Scientist: The target is a tail assembly chaperone from Bifidobacteriaceae, possibly just one domain of it. Its sequence is: MATQQNMAPSIAEFDDWDETKETEALAEVAKQIKVRHIIKDNEYWALAPGGTVYKLPLYLSIADFEALSGAPTDTDSLDQVKRILTVFAGDEQAKQLEREPMQVAFNLIQDYGETLAKSQGVELGKSPTSAESSTPMTE

The starting design, an 89-residue minibinder, is: SAEEEYRKLKEELRELREEFKKIREEFREEFKKRLRASEEEGEEEGELSEELQEFINSFPLALIDYYIAVAELEMAIAEVEAEMEAEEQ

What is the site like?

Colleague: It combines nonpolar helical surfaces, including target F65, L68, I84 and L116, with loops that offer backbone hydrogen bonds. The binder meets it mainly with two helices. All the structures and binding changes here are computed predictions, and none is an observation.

Scientist: The first candidate is P60G+A71R, both in binder helix 2. P60 rests on target L60 and L116, and A71 on target F106. Is it an upgrade?

Colleague: Yes, a predicted upgrade, and it becomes the parent. G60 only grazes target L60, while R71 keeps F106 and reaches S77. Removing a proline may relax the helix, or the longer arginine may cover more surface; neither swap is tested alone.

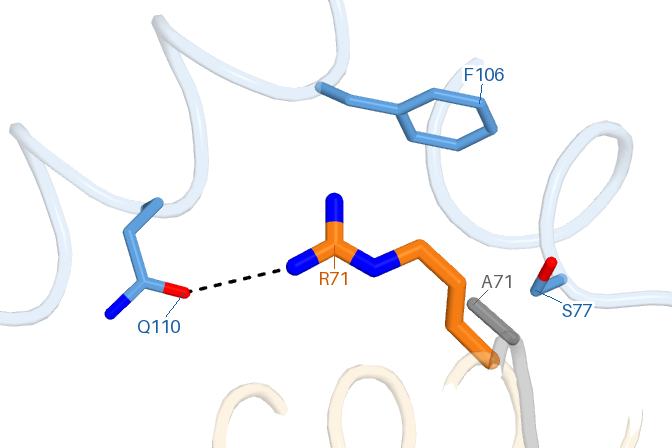
A71R near target S77, F106 and Q110, with the old side chain gray, the new one orange and target residues blue. In every panel, a dashed line is a polar contact in that particular model; the text goes by what most predictions agree on, which may be fewer bonds.

Scientist: In helix 1, E26 has no steady contact, and F27 lies against target F65 and S130. Does binding rise after E26L+F27Q?

Colleague: No, it is predicted to fall. L26 makes no lasting contact either, and Q27 only brushes target F65 and A131. Lost aromatic packing is the likely cost, though the swaps come together.

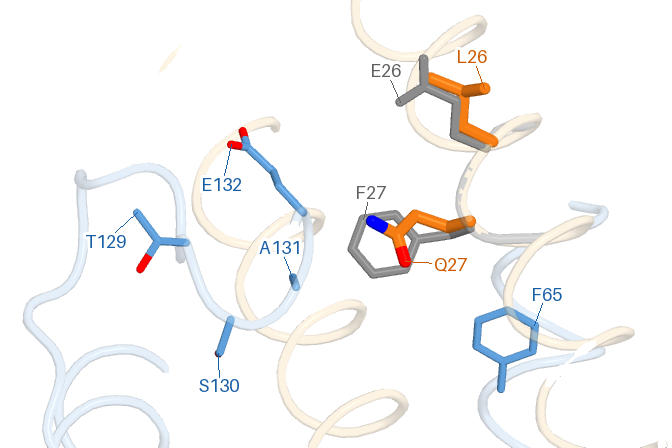
F27Q and E26L near target F65, S130 and A131.

Scientist: I56, in helix 2, nestles among target L60, S61, I62 and F65. Would I56M hurt how the binder sticks?

Colleague: No, the model suggests no real effect. Methionine touches the same residues, so this patch seems to accept either nonpolar shape.

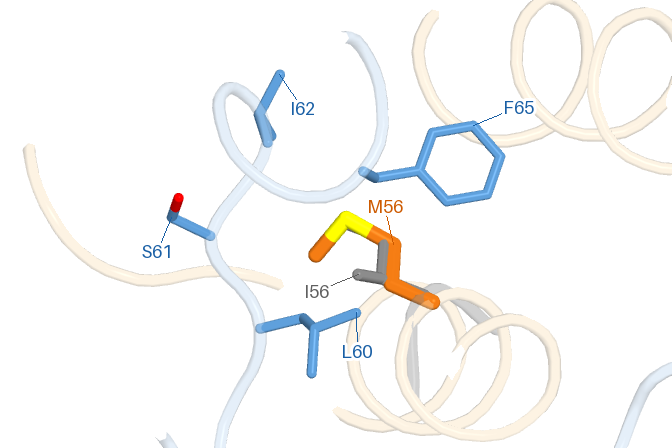
I56M beside target L60, S61, I62 and F65.

Scientist: Helix 1's F31 contacts target I62 and F65, and R71 contacts target S77 and F106. Does F31Q+R71D enhance binding?

Colleague: No, it sharply reduces predicted binding. Q31 keeps target F65 but loses I62. D71 retains both neighbors and even hydrogen-bonds to S77. Less nonpolar coverage or a poorly placed negative charge could be responsible.

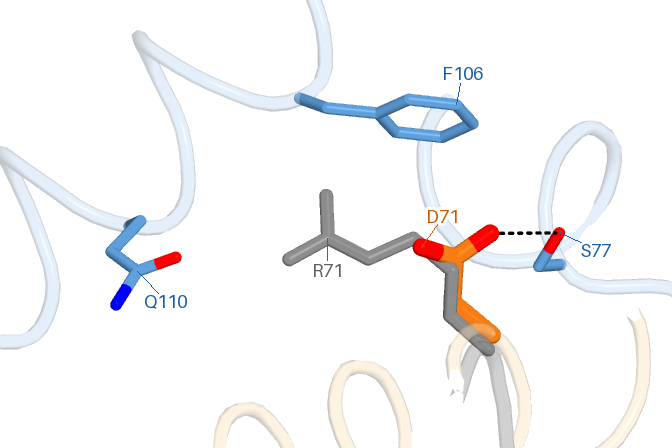
R71D near target S77, F106 and Q110.

Scientist: Helix 1's R24 touches target S69 and T73 and hydrogen-bonds to the target's A71 backbone. Helix 2's F59 sits on target F65, L68 and S69. What's the outcome of R24L+F59W?

Colleague: A predicted reduction. L24 keeps only target S69, and the larger W59 trades S69 for D64, while binder I56 loses target F65. The missing hydrogen bond and the bulkier ring are both suspects.

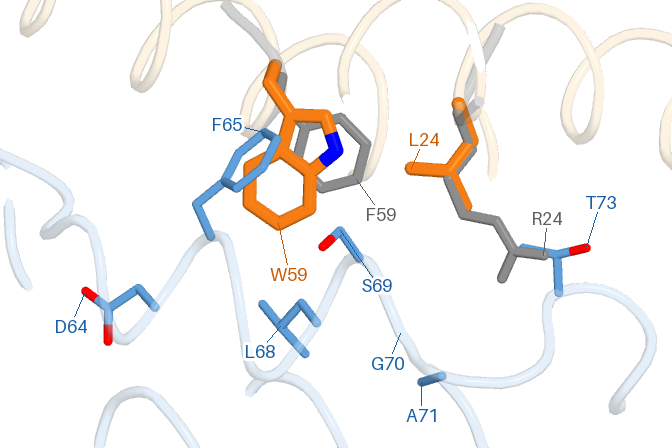
F59W and R24L near target D64, F65, L68, S69, A71 and T73.

Scientist: In helix 2, Q53 touches target Y59 and bonds to the L60 backbone. D65 touches target L124 and bonds to S127 and the G125 backbone. Up, down or flat for Q53K+D65I?

Colleague: Down, in the prediction. K53 has no stable partner, and I65 keeps only target L124. Giving up hydrogen bonds to two target loops probably hurts, though the blame can't be divided.

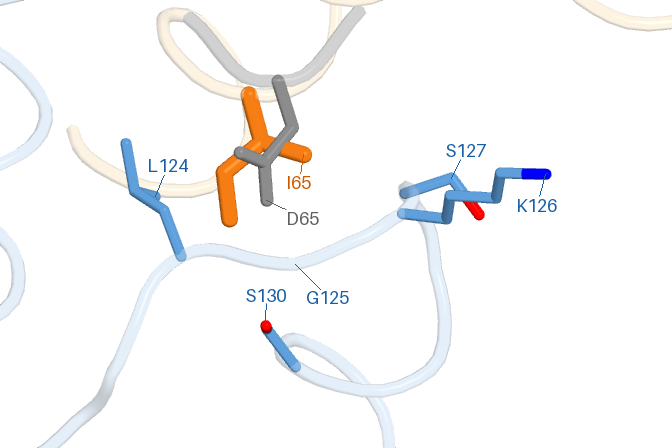
D65I beside target L124, G125 and S127.

Scientist: Y67, in helix 2, only skims target S77 and Q80 in the parent. Is Y67I an upgrade?

Colleague: Yes, the model rates it an upgrade, and it joins P60G+A71R in the new parent. I67 settles against target S77, Q80 and I84, and binder I68 gains target Q110. A compact, branched side chain apparently fits here better than a long aromatic one.

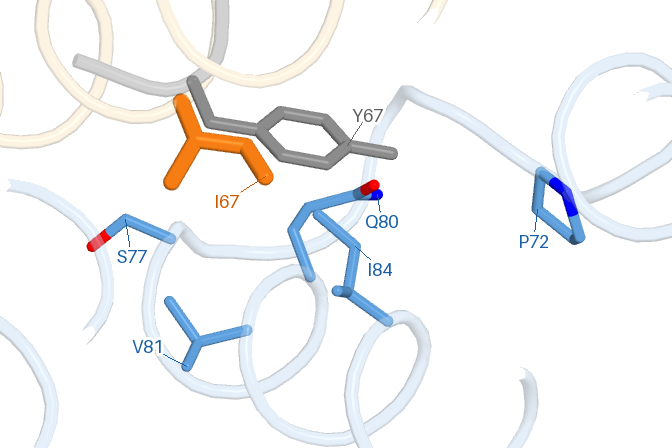
Y67I among target S77, Q80, V81 and I84.

Scientist: L61, in the same helix, leans on target L116 and A117. Does binding rise after L61I?

Colleague: No, it is expected to stay flat. Isoleucine keeps both and adds target Q120, so the similar nonpolar bulk seems sufficient.

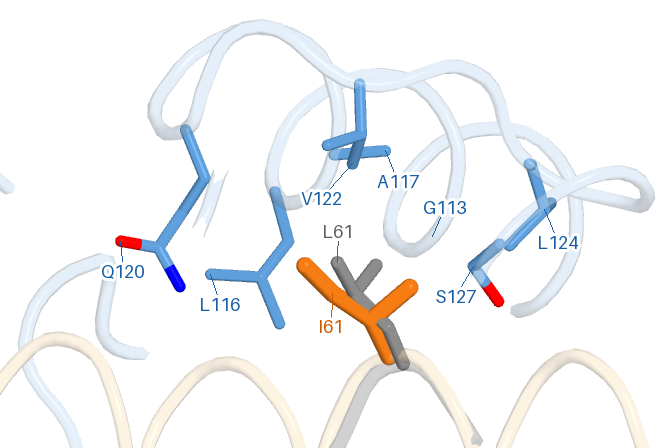
L61I near target L116, A117 and Q120.

Scientist: Helix 1's R28 touches and hydrogen-bonds to target S69, while helix 2's E83 has no regular partner. Would R28K+E83A hurt?

Colleague: No, likely no real effect on modelled binding. K28 still touches target S69 without the hydrogen bond, and A83 stays out of the interface. That bond looks dispensable.

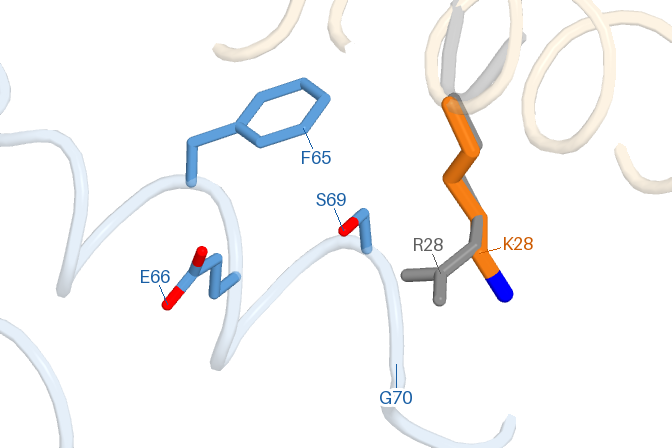
R28K near target E66 and S69.

Scientist: Binder A69, in helix 2, has no steady target contact. Does A69R enhance binding?

Colleague: No, predicted binding is unaltered. R69 finds no partner. Binder D65 loses its hold on target L124 and G125 at no apparent cost, which suggests those contacts aren't essential.

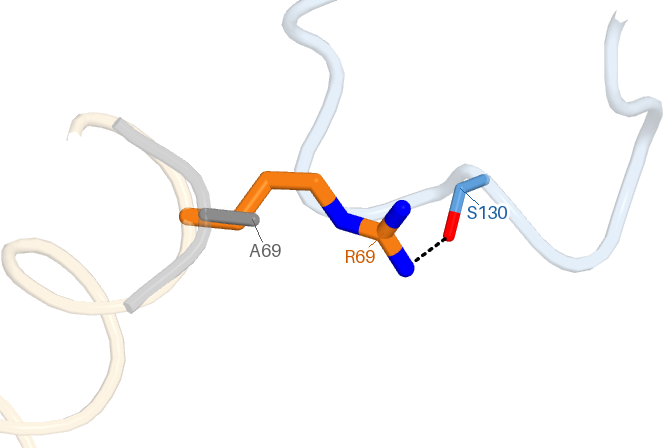
A69R near target S130.

Scientist: In helix 1, I23 grazes target T129 and E30 has no lasting contact. What comes of I23E+E30K?

Colleague: No meaningful shift is predicted. E23 still only grazes target T129, and K30 stays free. Both are probably too peripheral for charge to matter.

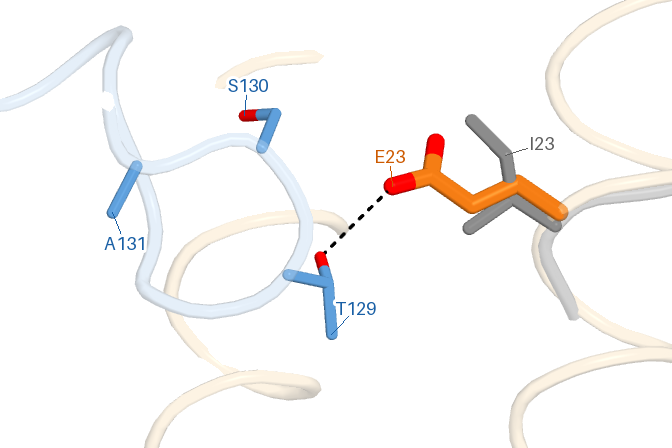
I23E near target T129, S130 and A131.

Scientist: In the parent carrying I67, I56 still meets target L60, S61, I62 and F65. Up, down or flat for I56M here?

Colleague: Flat, the model says. Methionine again keeps those neighbors, apparently an even exchange.

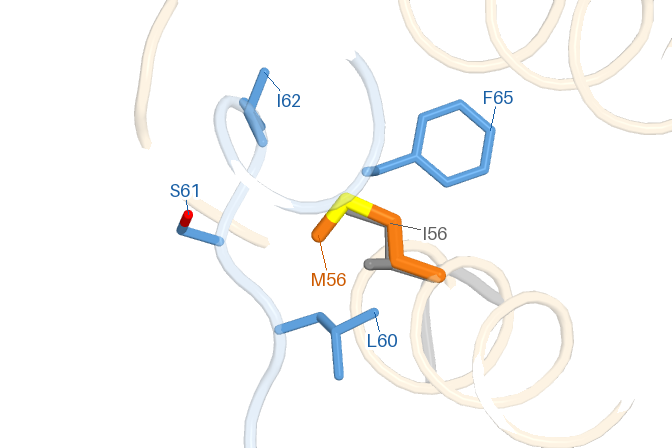
I56M against target L60, S61, I62 and F65.

Scientist: L48, in the binder's connecting loop, touches target I62, as I56 does. Is L48V+I56M an upgrade?

Colleague: No, more of a predicted sidegrade. V48 still reaches target I62 and M56 keeps its patch, so a smaller nonpolar residue seems adequate in the loop.

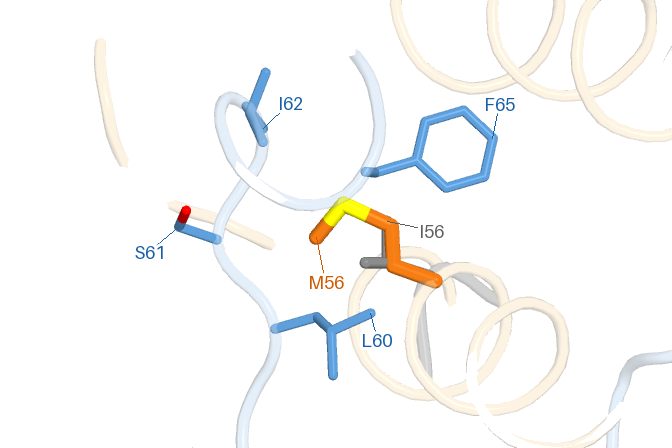
I56M near target L60, I62 and F65.

Scientist: I56M+A69R pairs that packed position with the contact-free one. Does binding rise?

Colleague: No, it stays flat in the model, as with each swap alone. M56 holds its contacts, R69 makes none, and binder D65 again lets go of target L124 and G125.

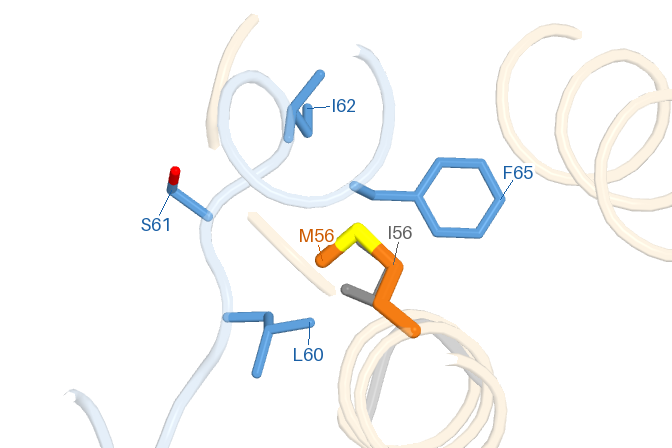
I56M with target L60, S61, I62 and F65.

Scientist: D65 touches target L124 and bonds to the G125 backbone. Would D65N hurt?

Colleague: No, no real effect is expected. Asparagine preserves both interactions, so the negative charge appears unnecessary.

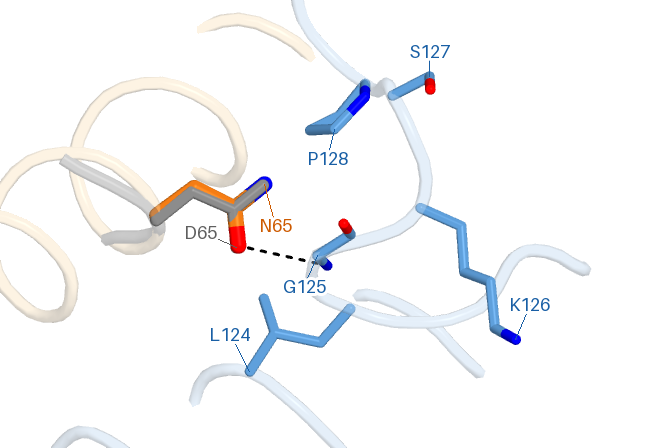
D65N beside target L124, G125 and K126.

Scientist: R24 still touches target S69 and T73 and bonds to the A71 backbone. Helix 2's E74 touches target D76 and S77, bonding to S77's side chain and backbone. Does R24V+E74Y enhance binding?

Colleague: No, it reduces computed binding. V24 keeps the packing but loses the bond, and Y74 shifts to target L78. Binder R17 also releases target T73, D74 and T75. The polar network along this loop probably matters, though neither swap is isolated.

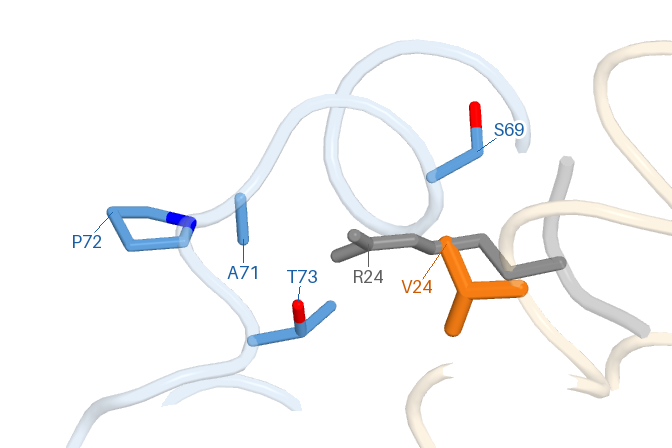
R24V near target S69, A71, P72 and T73.

Scientist: R28 has its hydrogen bond to target S69. What's the outcome of R28K alone?

Colleague: No meaningful predicted shift. Lysine keeps the contact and drops the bond, further evidence that this bond adds little.

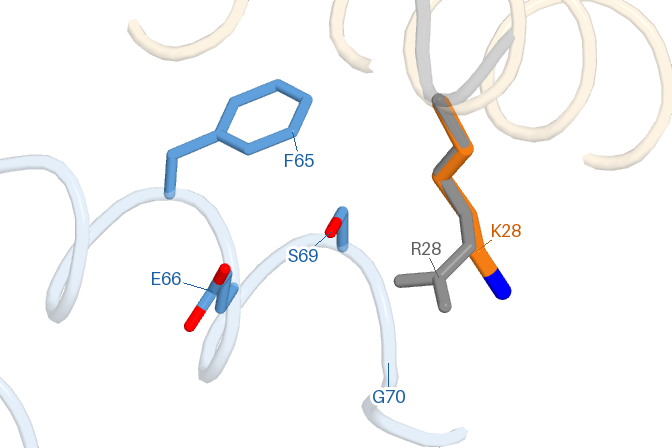
R28K beside target F65, E66 and S69.

Scientist: Neither E30 nor E41, in helix 1, touches the target consistently. Up, down or flat for E30K+E41A?

Colleague: Flat, as predicted by the model. A41 has no partner, while K30 forms a salt bridge with target E132. Such pairs at an exposed edge often add little, since water competes for both charges.

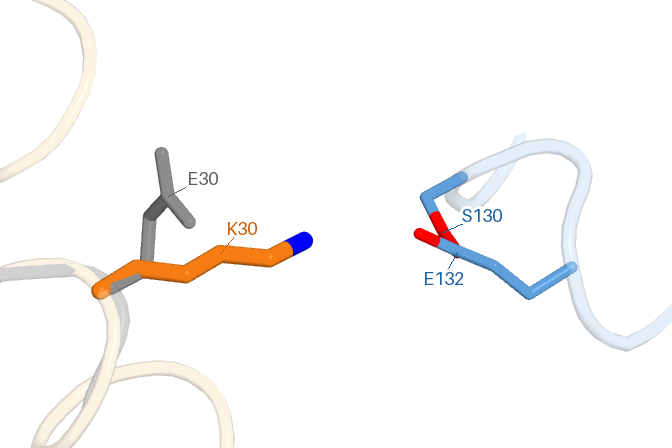
E30K near target S130 and E132.

Scientist: Which design comes out best overall?

Colleague: The parent carrying P60G+A71R+Y67I, predicted to bind far better than the start, with a confidently modelled interface. Its sequence is: SAEEEYRKLKEELRELREEFKKIREEFREEFKKRLRASEEEGEEEGELSEELQEFINSFGLALIDYIIAVRELEMAIAEVEAEMEAEEQ

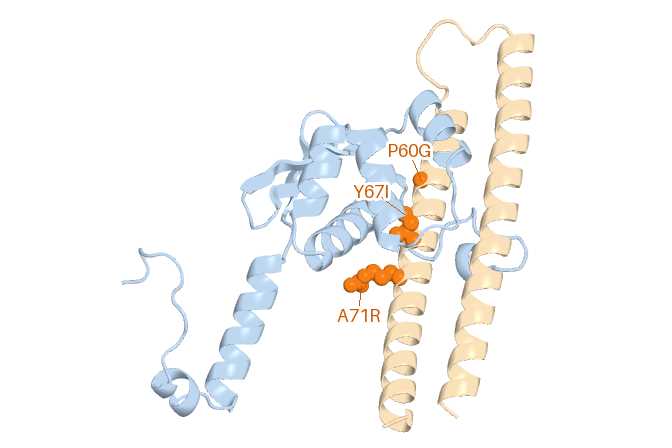
The final complex, with the target pale blue, the binder pale orange and side chains that differ from the start as orange spheres.

Scientist: So what does this target want from a binder?

Colleague: The predictions favor nonpolar packing bordered by hydrogen bonds. Binder F27, F31, I56 and F59 surround target F65, while binder L61, L63, I64 and I67 cover target L116, L68, I109 and I84. The clearest single lesson is compact isoleucine over tyrosine at binder 67. Glycine at 60 and arginine at 71 are favored as a pair, and similar nonpolar residues are tolerated at 48, 56 and 61.

Along the target's loops, the predictions favor keeping binder R17, R24, Q53 and E74 as hydrogen-bonding side chains, with aspartate or asparagine at 65. They argue against glutamine at binder 27 or 31, tryptophan at 59, aspartate at 71 and stripping away those polar anchors, although all that evidence comes from paired swaps. Changing charges at the periphery brings no predicted gain.